# A nanobody against a bacterial GIY-YIG domain protein

The surface our nanobody covers runs from a helix, across neighboring strands, and out onto loops. It offers leucines and aromatic rings to lean against, several arginines, and a glutamate. It belongs to a bacterial GIY-YIG domain-containing protein.

Here is the target: MCYVYVLQSEKDRGLYIGFTANLRRRLAEHQQGVSISTKSRRPWRLIYYEAYLEKLDAEGREKFLKSGAGRTFLKKQLRNHFELFPLTPRDLT

And here is the starting nanobody: QVQLVESGGGLVQAEGSLRLSCLVSGDDFEGYDLGWYRQAPGKQREFVARIDFFDLLFYADSVRGRFTISKDNSKKTLYLQMGSLQPEDTAVYYCRLLTGGDYWGQGTQVTVSS

The predicted pose of the binder on its target:
């Protein structure tokens, strides 16, 4: 299984979107500060993921979710979550 | 409705230890994202530790190696074992449930004297 996942930072409320074959290990890496791109924005919360058998399908979905259309999708799909845990002020301005 | 009840706070000397408990009323305790937060006087509430639904443990850098988060599913209880306590750890400590809502306990006072 290949996973596309969405994290929300508790520090800045912004998102991080990634791809992995091992979701548990990758989440632990983000929280332990192994990944330089996410270290300064800890703690992270996993708020959404999808699982695909084919790597290319997961990679295509990751690209979509990183786009403006993907952001619109996430706002609609997770609207109840974002009412409780609003997106970053940067994303709102 | 989910309720969170903290206990185990108190006065302790520097280098001492305390264990906080949080009793969680809810049906899906094992799948909950649970954490500890603290607020010192005149400061913003800050993250201390979390255990997620994968049972992965997360710590603020300021407490890593001194504090241990754990849970007991049969007792529906979240714990924070605090060791090597310093005066700067003085705060009200809050239990938080992040699953199915955003729920906070009323807090328990921890005071570390020098």
């Amino acid at each position: 299984m290949c996973y596309v996942y969405v994290l929300q930072s508790e520090k800045d409320r912004g998102l991080y979107i990634g791809f992995t074959a091992n979701l548990r290990r990758r989440l632990a890496e983000h929280q332990q500060g192994v990944s330089i791109s996410t270290k300064s924005r800890r703690p992270w919360r996993l708020i959404y993921y999808e699982a695909y058998l084919e790597k290319l399908d997961a990679e295509g979905r990751e690209k979509f979710l990183k786009s403006g259309a993907g952001r619109t999708f996430l706002k609609k799909q997770l609207r109840n979550h974002f009412e409780l845990f609003p997106l970053t002020p940067r994303d709102l301005t | 409705q989910v309720q969170l009840v903290e206990s185990g706070g108190g006065l302790v000397q520097a280098e001492g230890s305390l264990r906080l408990s949080c009793l969680v009323s809810g049906d899906d305790f094992e799948g909950y994202d649970l954490g500890w937060y603290r607020q010192a006087p005149g400061k913003q509430r800050e993250f201390v530790a979390r255990i997620d639904f994968f049972d992965l443990l997360f710590y603020a850098d300021s407490v890593r190696g001194r504090f241990t988060i754990s849970k007991d599913n049969s007792k529906k209880t979240l714990y924070l074992q605090m060791g090597s306590l310093q005066p700067e750890d003085t705060a009200v400590y809050y239990c938080r449930l992040l699953t199915g809502g955003d729920y906070w306990g009323q807090g328990t006072q921890v005071t570390v004297s020098s």

We number each chain sequentially, without an antibody numbering scheme. Every structure and binding change here is a computer's prediction, with nothing observed in an experiment. Each mutant is built on the best design so far, the working design, and compared with it.

## R50K

We begin in the binder's CDR2, where Arg50 forms a salt bridge with the target's Glu10 and a hydrogen bond to the backbone of its Trp44. With R50K, the binder is predicted to bind less avidly than the working design.

The model cannot place this mutant with confidence. Lysine keeps the charge, but its single amine may serve both partners less well than arginine's broad guanidinium group.

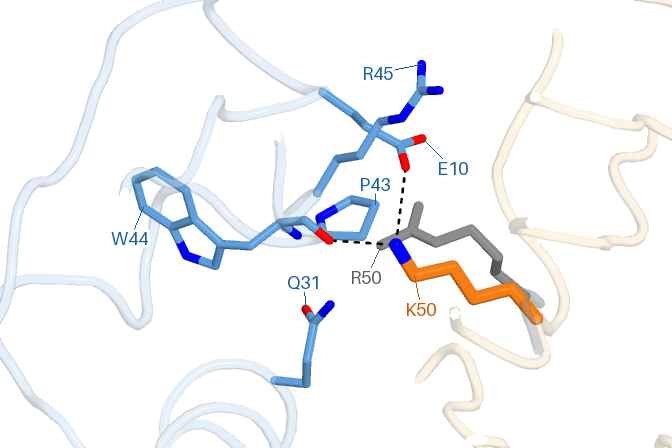
R50K near the target's Glu10 and Trp44, with the old side chain gray, the new one orange and target residues blue. These views use one predicted model apiece and draw its polar contacts as dashes; the text counts only contacts that most of the models share.

## L98I

In CDR3, Leu98 rests against the target's Arg45 and Phe85 and makes a backbone hydrogen bond to Arg45. The predicted verdict on L98I is a roughly equivalent binder.

Isoleucine touches both residues but loses the hydrogen bond, and the binder's Arg50 and Arg96 now approach the like-charged Arg45. These shifts apparently cost little here. We keep leucine.

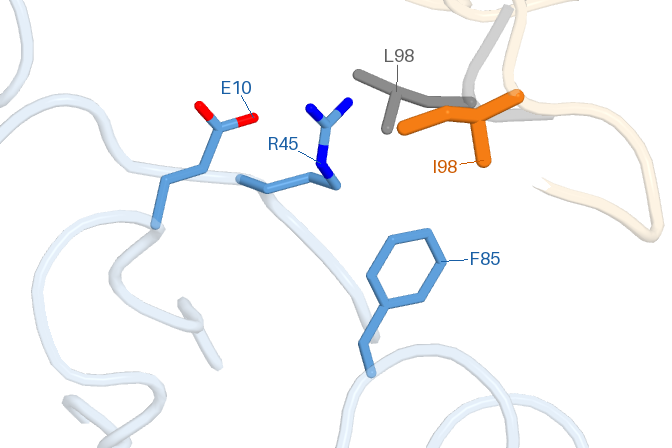
L98I beside the target's Arg45 and Phe85.

## R50E and F58M

This mutant reverses the charge facing the target's Glu10 and replaces Phe58, which lies against the target's Gln31. Following R50E and F58M, the computed binding is far weaker.

No reliable arrangement emerges. Repulsion between the new glutamate and Glu10 is a plausible cause, though we cannot separate it from the loss of the ring.

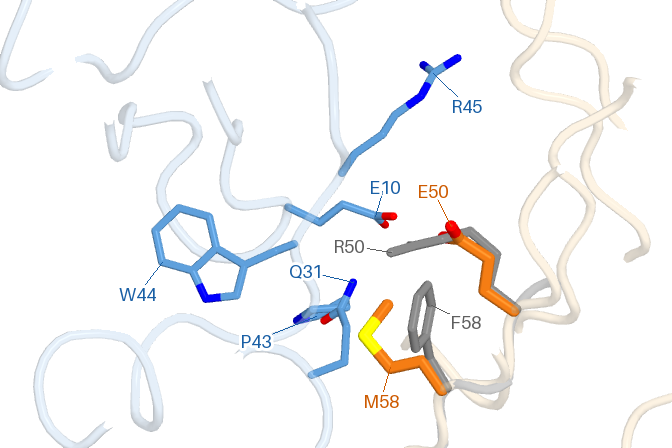
R50E and F58M laid onto the earlier design's pose, near the target's Glu10, Gln31 and Trp44.

## F53I and F54L

In CDR2, Phe53 contacts the target's Leu46. Phe54 covers the target's Leu23, Arg24 and Leu27, with a backbone hydrogen bond to Arg24. Relative to the working design, F53I with F54L is predicted to bind better.

Ile53 only grazes Leu46, while Leu54 reaches both Leu23 and Leu46 and keeps the hydrogen bond. Smaller aliphatic side chains may fit this leucine patch more comfortably than rings. The credit belongs to the pair, and we carry both forward.

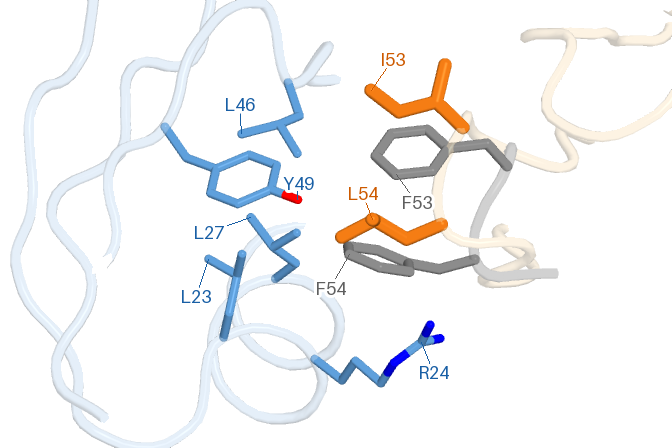
F53I and F54L among the target's Leu23, Arg24, Leu27 and Leu46.

## L57P

Leu57, also in CDR2, has no lasting contact with the target. The binder with L57P should, by prediction, bind more avidly than the working design.

Proline makes no steady contact either, but its neighbor Leu56 now meets the target's Ala28. Perhaps proline's restricted backbone holds this segment in a useful shape. This becomes the working design.

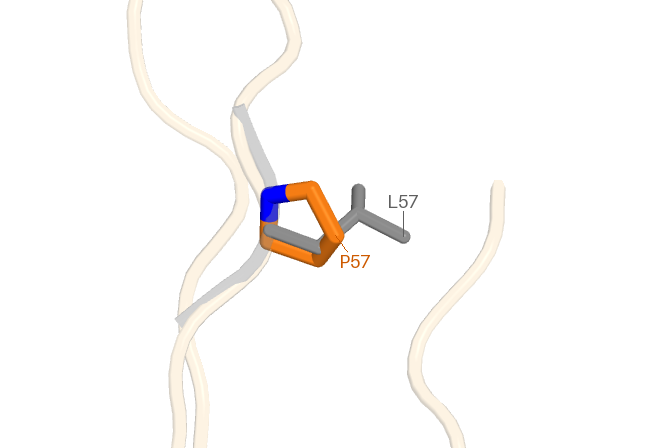
L57P, with no target residue close enough to draw.

## F58L

Now Phe58, the ring against the target's Gln31, changes on its own. For F58L, the computed verdict is a severely impaired binder.

Leucine still reaches Gln31, and the binder's Arg64 gains a hydrogen bond to that residue's backbone, but Ile53 loses its hold on the target's Leu46. A flat ring may support the glutamine, and so seat the binder, in a way leucine cannot.

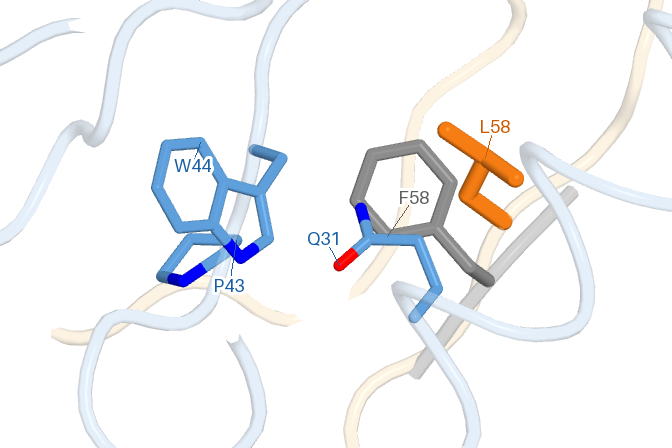
F58L beside the target's Gln31, Pro43 and Trp44.

## L98I with the revised CDR2

We return to Leu98, against the target's Arg45 and Phe85, now with three CDR2 changes in place. Following L98I, the binder is expected to bind more weakly.

This time isoleucine keeps only Phe85, losing both the packing and the hydrogen bond with Arg45, while the binder's Arg50 again nears that positive charge. In CDR2, Leu54 picks up the target's Tyr49, and Leu56 trades Ala28 for Arg24. The same change may be tolerated only while it stays in touch with Arg45. Leucine remains.

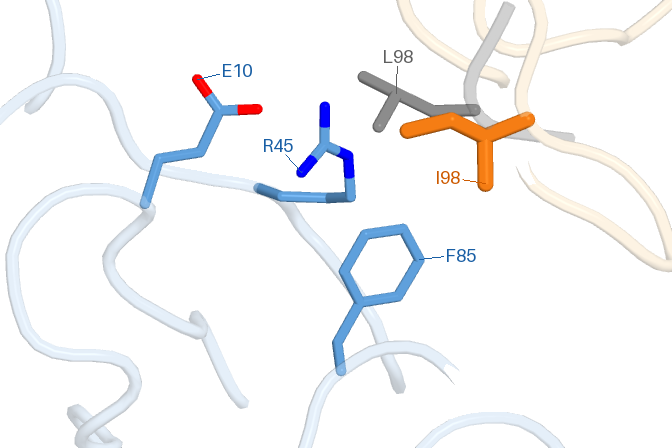
L98I with the target's Glu10, Arg45 and Phe85.

## L54I

Leu54 sits against the target's Leu23 and Leu46, its backbone hydrogen-bonded to Arg24. Relative to the working design, L54I probably binds better, according to the model.

Isoleucine keeps all of this and adds the target's Tyr49. Since the two side chains are isomers, the gain likely comes from shape: branching nearer the backbone seems to suit this hydrophobic patch. We adopt Ile54.

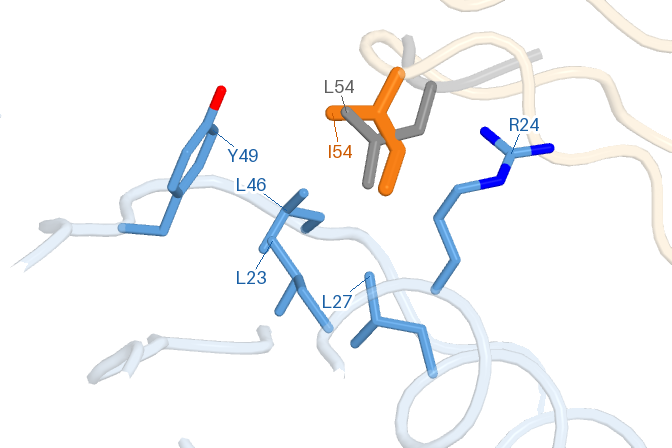
L54I among the target's Leu23, Arg24, Leu46 and Tyr49.

## F58L alongside Ile54

With Ile54 in place, the ring against the target's Gln31 is replaced again. The binder with F58L is predicted to bind far less avidly than the working design.

Gln31 is still contacted, but Leu56 comes away from the target's Ala28. In both backgrounds a nearby contact suffers, which suggests that Phe58 helps position CDR2.

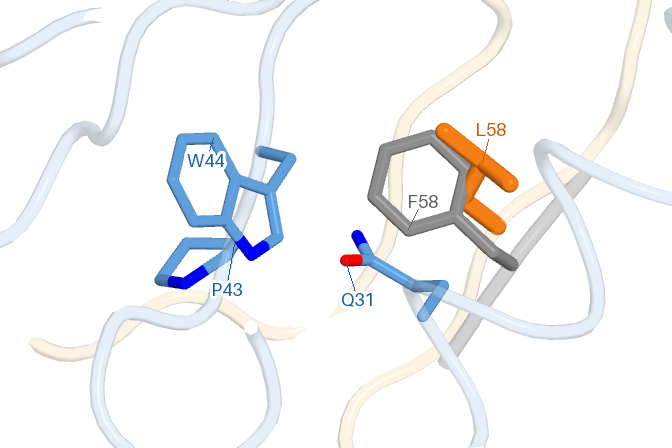
F58L with the target's Gln31, Pro43 and Trp44.

## D102E

Asp102, in CDR3, lies against the target's Phe85. The predicted verdict on D102E is an impaired binder.

Glutamate has the same charge and still touches Phe85, so the contacts do not explain the loss. Aspartate stays.

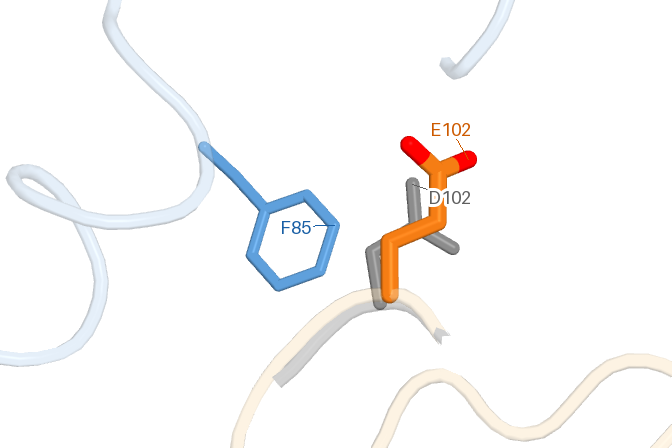
D102E beside the target's Phe85.

## D55T and Y59K

In CDR2, Asp55 just brushes the target's Arg24, and Tyr59 its Gln31. Following D55T and Y59K, the modelled binding is much weaker.

Thr55 meets the target's Leu27, while Lys59 finds no steady partner. Meanwhile Ile54 loses Leu23, and Leu56 loses Leu27 and Ala28. The loop seems to sit less well on the helix, and either change could be responsible.

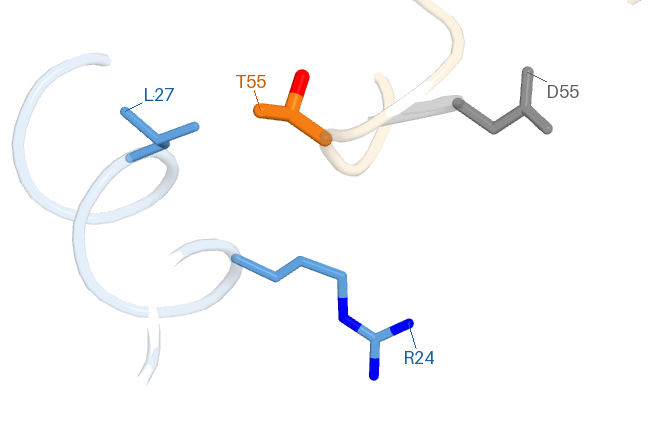
D55T near the target's Arg24 and Leu27, with the old binder laid onto the new pose.

## G100E

Gly100, in CDR3, makes only glancing contact with the target's Leu84. Relative to the working design, G100E is predicted to bind far worse.

Its position on the target becomes uncertain. A charged side chain may crowd this hydrophobic spot, or the loop may need a backbone shape that glycine allows.

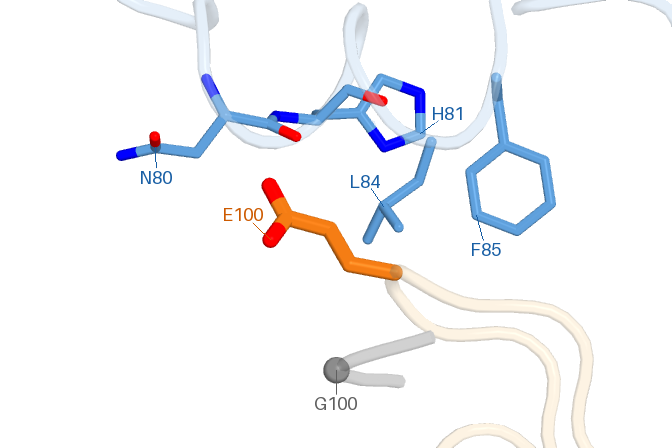
G100E laid onto the earlier design's pose, near the target's Asn80, His81, Leu84 and Phe85.

## I54G and L56Y

Ile54 engages the target's Leu23, Arg24, Leu46 and Tyr49, and Leu56 covers its Leu27 and Ala28. With I54G and L56Y, the binder is expected to bind far less avidly than the working design.

Gly54 holds no steady contact, and Tyr56 lies against Arg24 and Ala28, leaving Leu27. Emptying the hydrophobic patch is a likely cost, although tyrosine may contribute too.

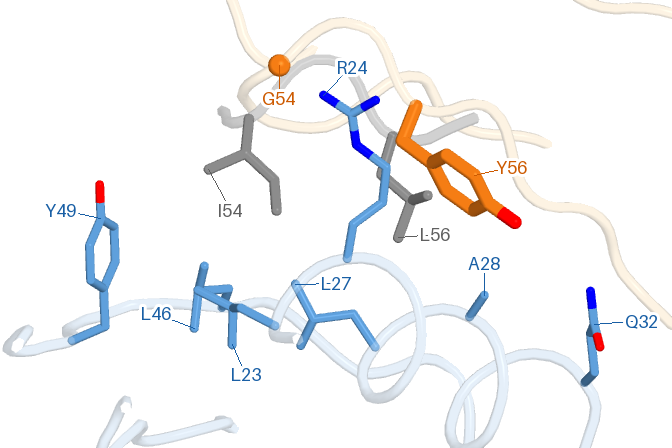
I54G and L56Y with the target's Leu23, Arg24, Leu27, Ala28, Leu46 and Tyr49.

## F58W and Y59G

Both aromatic residues meet the target's Gln31, Phe58 firmly and Tyr59 lightly. For F58W with Y59G, the computed verdict is an impaired binder.

Tryptophan keeps Gln31 and also reaches the target's Pro43, while Gly59 has no lasting contact. The ring may be too bulky, or glycine may loosen the backbone; this pair cannot tell us which.

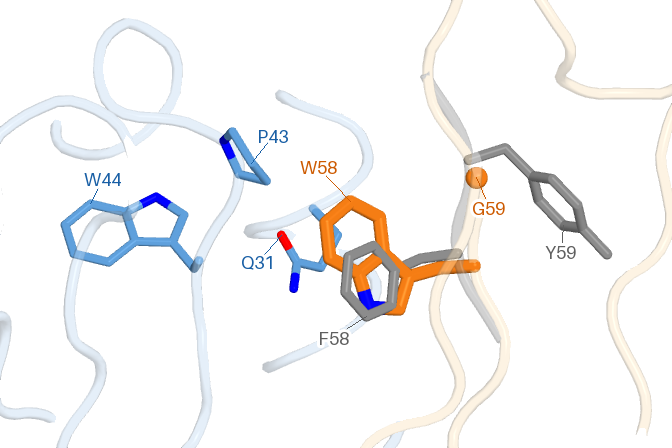
F58W and Y59G near the target's Gln31, Pro43 and Trp44.

## D52L

Asp52, in CDR2, only skims the target's Leu27. Following D52L, the binder is predicted to bind much more weakly.

The model finds no dependable placement. Leucine might look a natural partner for Leu27, but aspartates often brace turns by hydrogen bonding to the backbone, and that role may matter more here.

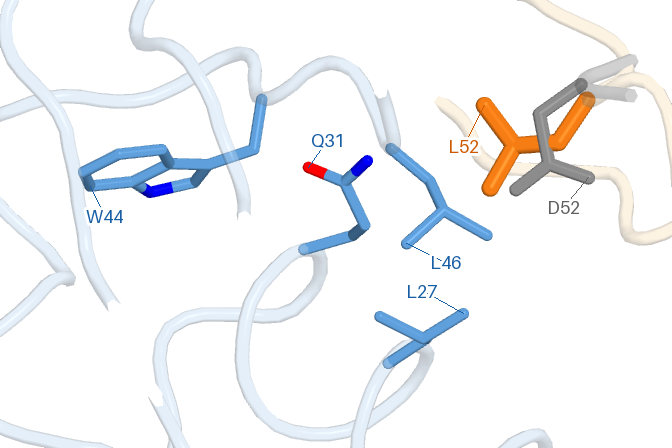
D52L near the target's Leu27, Gln31, Trp44 and Leu46.

## D55F

Asp55, at the fringe of the target's Arg24, now changes alone. Relative to the working design, D55F probably binds far worse, the model says.

Phenylalanine also merely brushes Arg24, so the contacts offer little explanation. Aspartate may help shape the turn, or supply a favorable charge near the arginine.

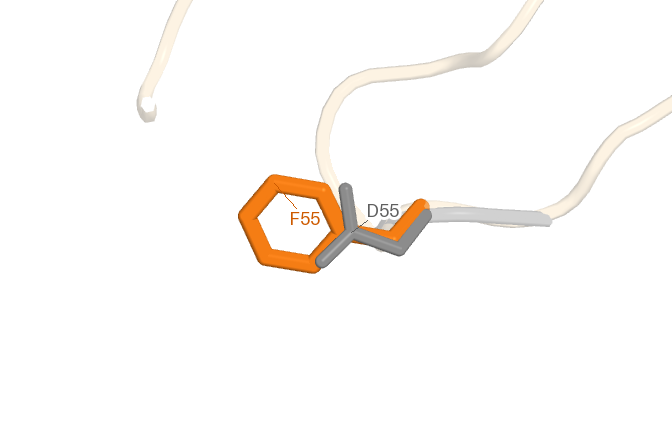
D55F, with no target residue near enough to show.

## L34I

Leu34, in CDR1, has no persistent contact with the target. The binder with L34I should bind more avidly than the working design, according to the prediction.

Isoleucine has none either, so any effect is presumably indirect. This position usually points into a nanobody's core, where it might steady neighboring Asp33, the salt-bridge partner of the target's Arg45. We carry it forward.

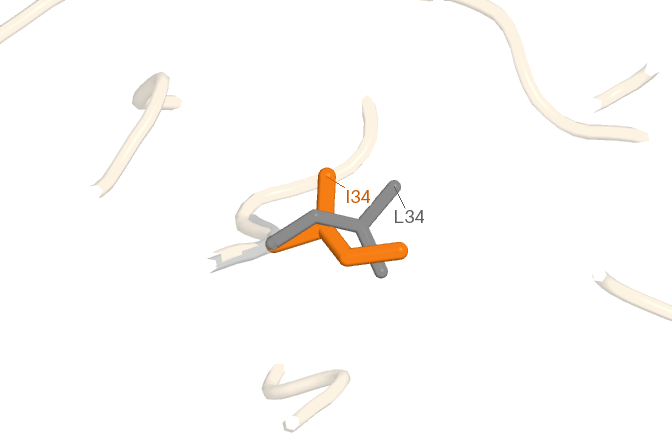
L34I, with no target residue within drawing distance.

## R50K and I53A

Arg50 holds the target's Glu10 and the Trp44 backbone, while Ile53 rests on its Leu46. The predicted verdict on R50K with I53A is a severely impaired binder.

Lysine makes both of arginine's interactions here, but Ala53 no longer holds Leu46. The binder's Asp33 loses its bridge to Arg45 and approaches the like-charged Glu10. Ile54 loses Tyr49, and Leu56 shifts from Ala28 to Arg24. Both the charge network and the packing appear disturbed, and we cannot divide the blame.

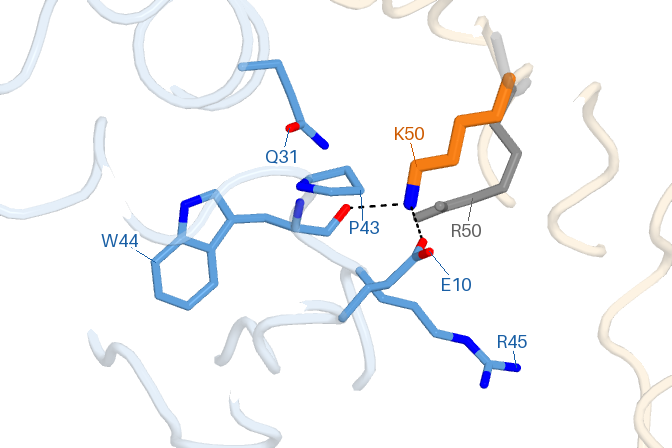
R50K with the target's Glu10, Trp44 and Arg45.

## What this target wants from a binder

The best design carries L34I, F53I, F54I and L57P. It is predicted to bind far better than the start, with a confidently modelled interface.

Its sequence is: QVQLVESGGGLVQAEGSLRLSCLVSGDDFEGYDIGWYRQAPGKQREFVARIDIIDLPFYADSVRGRFTISKDNSKKTLYLQMGSLQPEDTAVYYCRLLTGGDYWGQGTQVTVSS

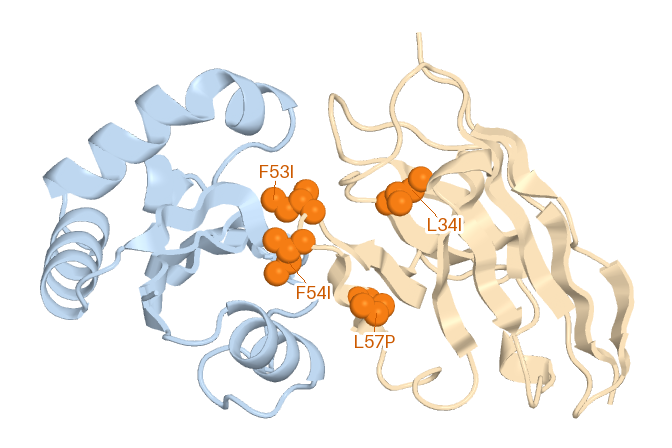
The final complex, target pale blue and binder pale orange, with side chains that differ from the start as orange spheres.

The predictions favor an aliphatic CDR2 over the target's hydrophobic patch. The binder's Ile54 meets Leu23, Arg24, Leu27, Leu46 and Tyr49, flanked by Ile53 on Leu46 and Leu56 on Leu27 and Ala28. Against the target's Gln31, they favor phenylalanine at position 58.

Beside this patch, the model retains complementary charges. The binder's Arg50 and Arg96 pair with the target's Glu10, helped by a hydrogen bond from Tyr37. Its Asp33 pairs with Arg45, and its Asp61 with Arg42. Phe47 covers the target's Pro43, Leu98 spans Arg45 and Phe85, and Asp102 also meets Phe85. Of these positions, only 50, 98 and 102 are varied, and each does best left alone.

The predictions also favor residues that may shape the binder while making little or no contact: Ile34, Pro57, Asp52, Asp55 and Gly100. They argue against swapping those aspartates for large hydrophobic residues, putting glutamate at position 100, or stripping side chains from the hydrophobic patch. Even conservative changes need care, since R50K, F58L and D102E each weaken the predicted binding.